# Nanobody mutations at the interface with a gamma-butyrobetaine hydroxylase-like domain

The target is a gamma-butyrobetaine hydroxylase-like N-terminal domain-containing protein from Myxococcota.

Target sequence: MMSDEEVVPIEMRAPEGARVMEIDWSDGTSTRHPHVVLRGFCPCAHCQGHQGPIQWAGDFEGASLDITSIEEVGSYAVRIAWGDGHATGIYTWRHLRALGPLGEGSLDDARNARFGR

Starting nanobody, numbered sequentially rather than by an antibody scheme: QLQLVESGGGLVQAGGSLRLSCTASGRSWGMGWFRQGPGKEREFVALILVEGGNTYYADSVKGRFTISRDNAKNTLYLQMNSLKSEDTAVYYCAALVFDSQEYEMTAYWGKGTRVTVSS

All structures and binding effects here are computed predictions, and experiments might show something different.

## CDR3 and the target's M12 to E16 stretch

Does the Y103->R mutant bind at least as well as the starting design?

Result: Yes, it is predicted to surpass it by a wide margin, and R103 is carried forward. The binder's Y103 lies against target T68, S69 and I70 and hydrogen-bonds to the T68 backbone. Arginine keeps that packing, extends it to target A14, E16 and I67, and trades the T68 bond for side-chain and backbone hydrogen bonds to the A14 backbone. Its length and hydrogen-bond donors probably let it tie two target segments together. Contacts also shift elsewhere: binder W29 gains a bond to the backbone of target G74, for example, while binder N54 loses one to target S75.

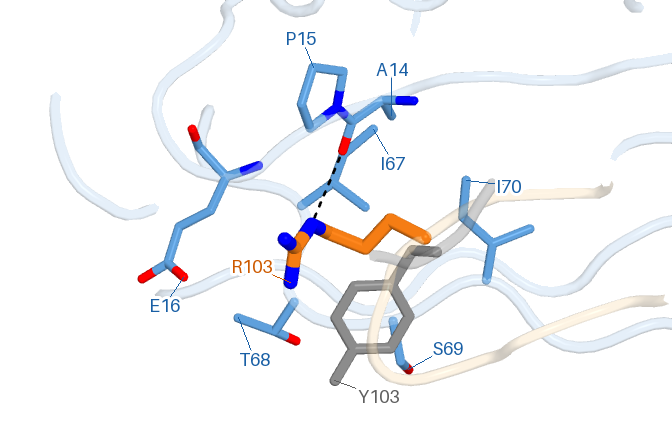
Y103->R near target A14, E16 and I67 to I70, with the old side chain gray, the new one orange and target residues blue. These views use one predicted model apiece and draw its polar contacts as dashes; the text counts only contacts that most of the models share.

Is binding lost with E104->F?

Result: Yes, predicted binding declines sharply. The binder's E104 only grazes target M12 and R13, whereas phenylalanine packs against R13. Despite some new contacts elsewhere, the hydrogen bonds from binder S100 to target I70 and from binder A107 to target E11 disappear. Fitting the ring may pull the surrounding loop out of position.

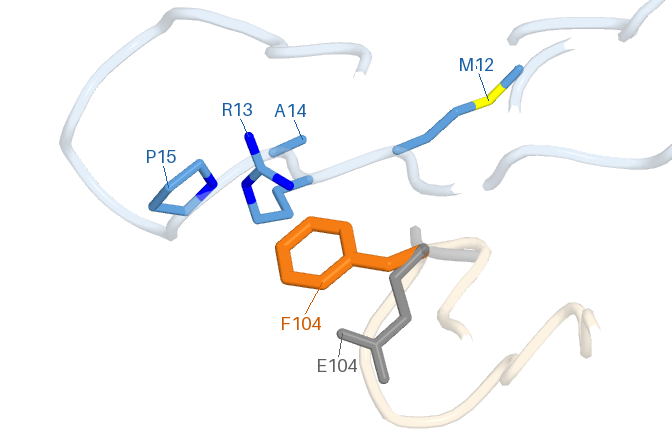
E104->F beside target M12, R13, A14 and P15.

## CDR2 and target S75

How does L49->G rate as a change to the binder?

Result: Most likely very harmful to binding, by the prediction. The binder's L49 rests against S75 in a target loop, and glycine, with no side chain, hardly reaches it. Binder A107 also loses its hold on target E11. Lost packing and a more flexible CDR2 could both contribute.

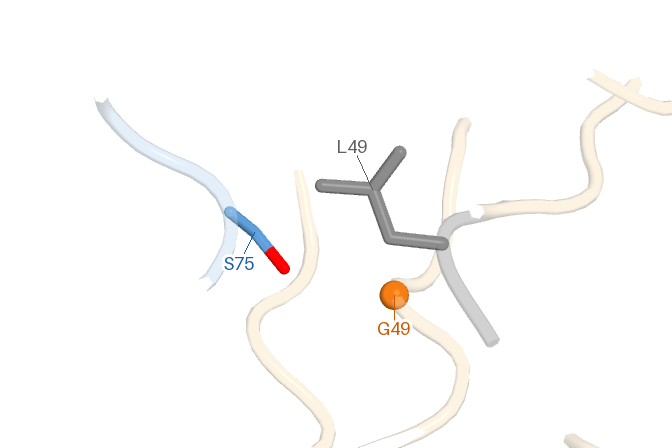
L49->G beside target S75.

## CDR3 and the target's P9 to M12 stretch

Does M105->L measure up to the best design so far?

Result: Yes, its predicted binding is better, and L105 is carried forward with R103. The binder's M105 packs against target P9, I10 and E11, and its backbone hydrogen-bonds to that of M12. Leucine keeps all of this and adds packing against M12, although binder A107 loses its bond to target E11. A branched, less flexible hydrophobic side chain seems to fit this patch more snugly.

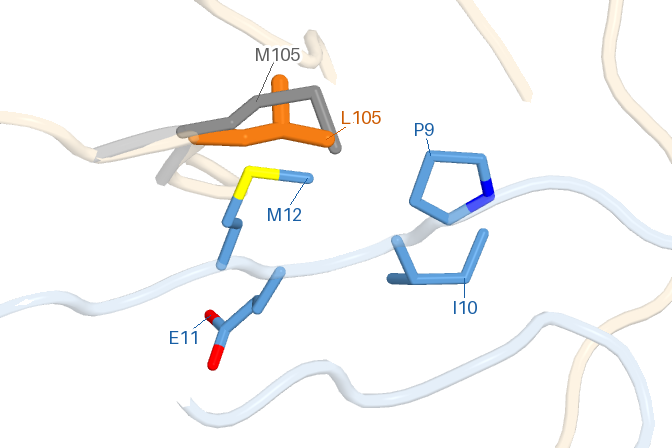
M105->L with target P9, I10, E11 and M12.

Does binding suffer with L105->F?

Result: Yes, modelled binding falls steeply. Phenylalanine touches the same target residues as leucine, P9 through M12, and keeps the backbone bond, so its own contacts do not explain the drop. Nearby, binder S100 loses its bond to target I70 and binder R103 leaves target S69, which suggests that the larger ring displaces the loop.

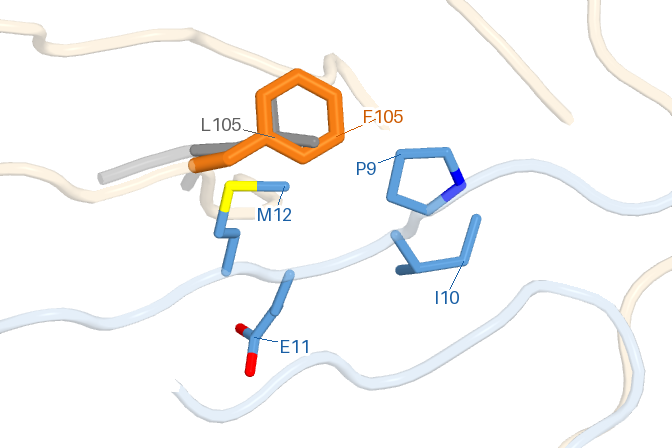
L105->F with target P9 through M12.

What is the verdict on L105->Y?

Result: It is predicted to be very harmful. Leucine has a defined seat on target P9 through M12, but the tyrosine mutant cannot be placed reliably on the target, so there are no new contacts to interpret. Together with phenylalanine, it suggests that an aromatic ring is too bulky here.

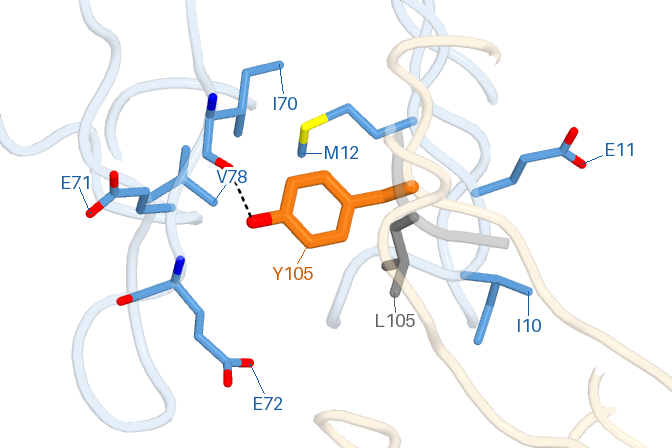
L105->Y with target I10 to M12, I70 to E72 and V78.

Is the L105->N mutant at least as good as the best design so far?

Result: No, it is predicted to fall far short. Its position on the target is also too uncertain to compare with leucine's packing on P9 through M12. Asparagine is close to leucine in size but polar, so this largely hydrophobic patch probably needs nonpolar character as well as a suitable volume.

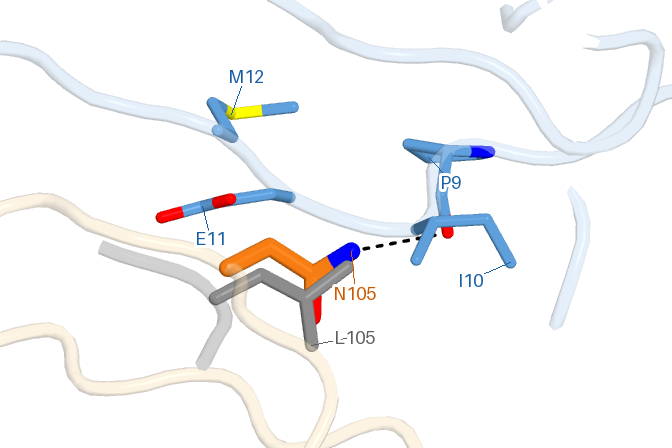
L105->N with target P9 through M12.

## CDR1 and the surface around target E72

Is binding lost with W29->L?

Result: Yes, computed binding declines greatly. The binder's W29 spans target P9, E72 and the helix residue W93, and hydrogen-bonds to the G74 backbone. Leucine retains only the E72 contact. It is smaller and has no side-chain donor, and a new contact between binder E51 and target G74 apparently cannot compensate.

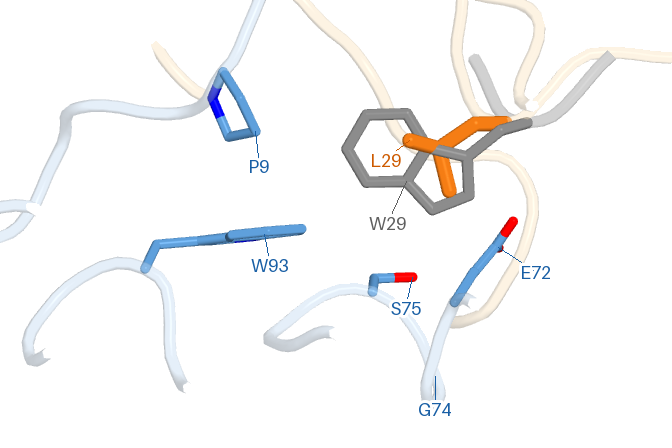
W29->L among target P9, E72, G74, S75 and W93.

## CDR3 along the target's strands

How does E104->S rate as a modification?

Result: Beneficial, according to the prediction, and S104 is carried forward with R103 and L105. Glutamate and serine both merely brush target M12, so direct contact does not explain the gain. The backbone of binder A107 does recover its hydrogen bond to target E11. A small, uncharged polar residue may let the loop settle more easily against this acidic target.

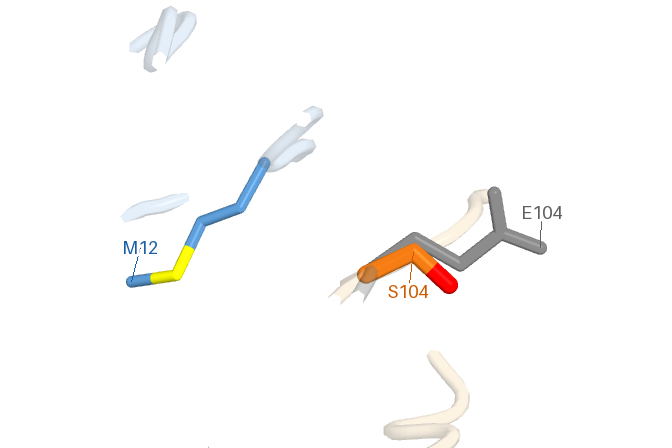
E104->S beside target M12.

Does S104->L clear the bar set by the best design so far?

Result: No, its predicted binding is far weaker. Where serine skims target M12, leucine packs against M12, R13, A14 and I70. Meanwhile, the backbone bonds from binder S100 to target I70 and from binder R103 to target A14 are lost, as is binder F44's contact with target I10. The added packing seems to come at the expense of more valuable interactions.

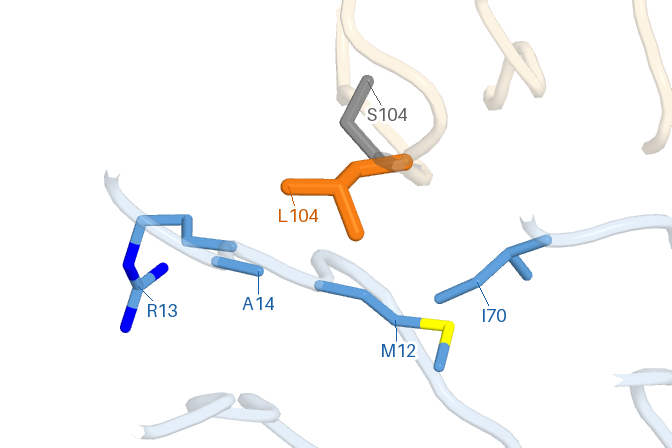
S104->L among target M12, R13, A14 and I70.

Does A107->P cost any binding?

Result: No, predicted binding is about the same, and the design keeps A107. Alanine packs against target E11 and hydrogen-bonds to it through its backbone. Proline keeps the packing but has no backbone NH to donate. Either that bond is worth little alone, or proline's rigidity offsets its loss.

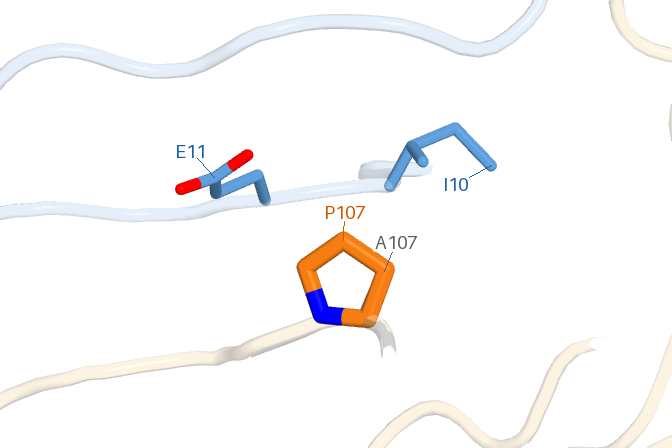
A107->P beside target I10 and E11.

How should S104->T be rated?

Result: Most likely neutral, by the prediction, so S104 stays. Threonine, like serine, makes only glancing contact with target M12, and no other contacts change. The position appears to tolerate an extra methyl group on a small polar side chain.

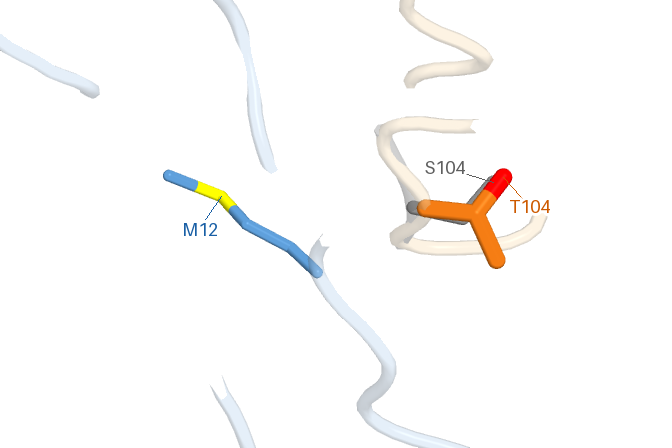
S104->T beside target M12.

Does the Q101->H mutant keep pace with the best design so far?

Result: Yes, it roughly matches it in predicted binding, and Q101 stays. Glutamine just reaches target T68, while histidine makes no lasting contact. Binder F44 also slips off target I10 without evident cost. Position 101 probably contributes little to the interface.

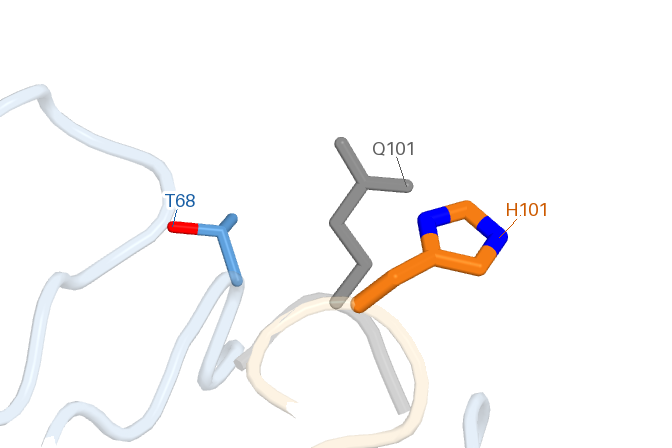
Q101->H near target T68.

Is binding lost with A107->D?

Result: Yes, a large decline is predicted. Alanine's packing and backbone bond with target E11 both vanish, and aspartate puts a negative charge near that glutamate. Since proline gives up the bond without penalty, charge repulsion and lost packing are the likelier causes.

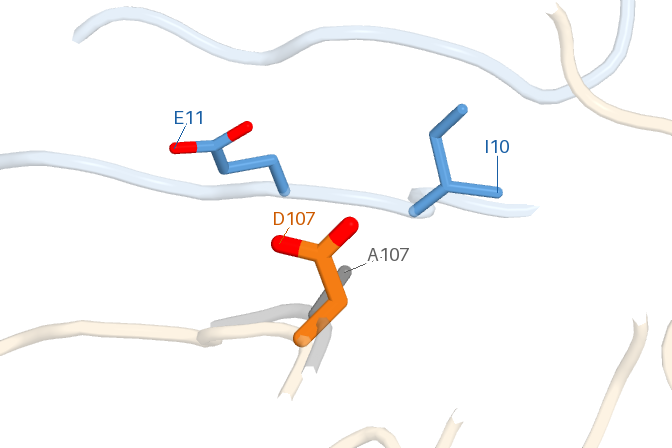
A107->D beside target I10 and E11.

What is the verdict on R103->P?

Result: It is expected to harm binding. Proline still packs against target I67, S69 and I70, but lacks arginine's contacts with A14, E16 and T68, including the hydrogen bonds to A14. Binder W29 and A107 lose their hydrogen bonds too. Like tyrosine, proline engages only the I70 side of the site, supporting the idea that arginine's advantage lies in reaching across to A14.

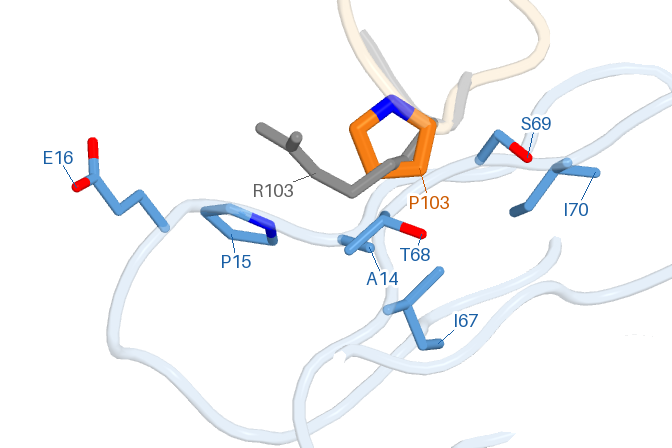
R103->P near target A14, E16 and I67 to I70.

## CDR1 between target P9 and G74

Does W29->Y bind at least as well as the best design so far?

Result: No, it falls short in the prediction. Tyrosine keeps tryptophan's packing on target P9 and E72 and bonds to the P9 backbone, but gives up W93 and the G74 bond. Binder L49 also leaves target S75, and the salt bridge from binder K62 to target E6 breaks. The penalty is milder than leucine's, perhaps because an aromatic ring with a donor reproduces part of tryptophan's role.

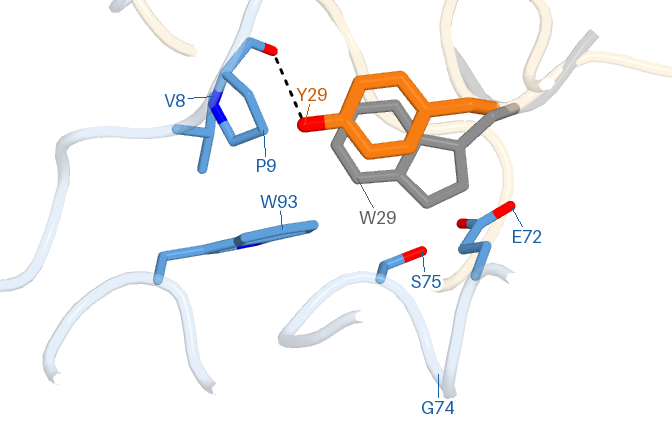
W29->Y among target P9, E72, G74 and W93.

## CDR3 between target M12 and I70

Does binding weaken with S104->I?

Result: Yes, modelled binding drops a long way. Isoleucine, like serine, scarcely meets target M12, so the local contact offers no explanation. Farther off, binder W29 loses its bond to target G74 and binder F44 loses target I10. Threonine is also beta-branched and is tolerated, which points to hydrophobic bulk as the problem, as with leucine and phenylalanine.

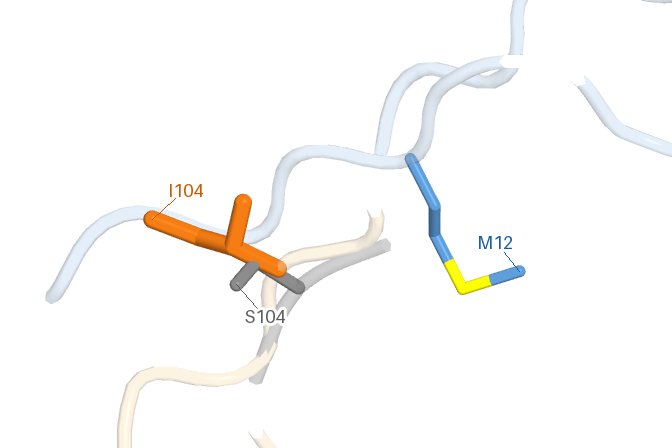
S104->I beside target M12.

How does S100->I rate as a change to the binder?

Result: Neutral, as far as the prediction can tell, and S100 stays. Both residues form a backbone-to-backbone hydrogen bond with target I70. Isoleucine adds packing against target S69 and E71 to no clear benefit, suggesting that this position works mainly through its backbone.

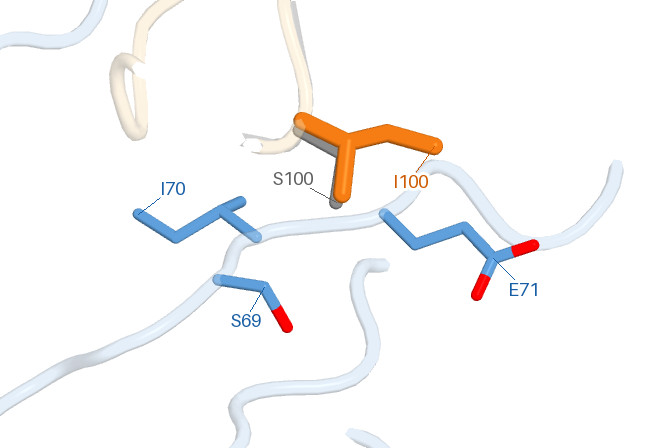
S100->I beside target S69, I70 and E71.

## The whole interface

The best design overall is Y103->R + E104->S + M105->L. It is predicted to bind far better than the start, and its interface is modelled with confidence.

Final sequence: QLQLVESGGGLVQAGGSLRLSCTASGRSWGMGWFRQGPGKEREFVALILVEGGNTYYADSVKGRFTISRDNAKNTLYLQMNSLKSEDTAVYYCAALVFDSQERSLTAYWGKGTRVTVSS

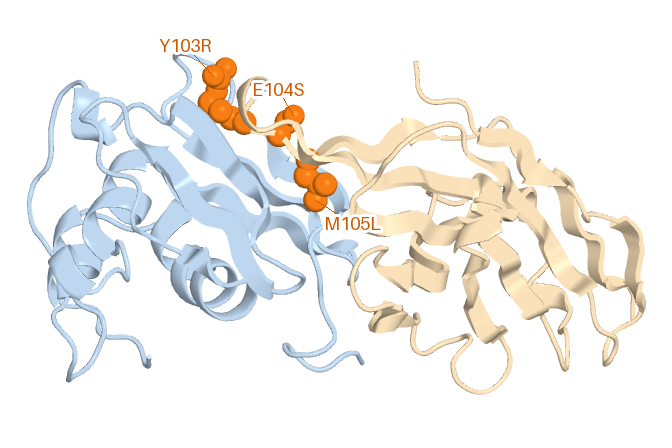
The final complex, with the target pale blue, the binder pale orange and the side chains that differ from the start as orange spheres.

The predictions favor a binder whose CDR3 joins the target's P9 to E16 stretch with its I67 to I70 stretch, through backbone hydrogen bonds from binder positions 100, 103 and 105 to target I70, A14 and M12, respectively. At 103 they favor arginine, which reaches both stretches, over tyrosine or proline. At 105 they favor a medium-sized aliphatic side chain, leucine ahead of methionine. Between these, position 104 does best small and polar, as serine or threonine.

Outside CDR3, the predictions favor tryptophan at binder position 29, with its broad ring and its bond to target G74, and leucine over glycine at 49. Binder F34, F44 and L96 surround target I10, and binder Y56 and K62 meet target E6, but no mutant tests these positions. There is some freedom at binder positions 100, 101 and 107, which accept isoleucine, histidine and proline, respectively.

The choices predicted to weaken binding most are large hydrophobic residues at 104, aromatic rings or asparagine at 105, leucine at 29, glycine at 49, and a negative charge at 107 facing target E11. Extra packing is best avoided wherever it disturbs the backbone pairing between CDR3 and the target.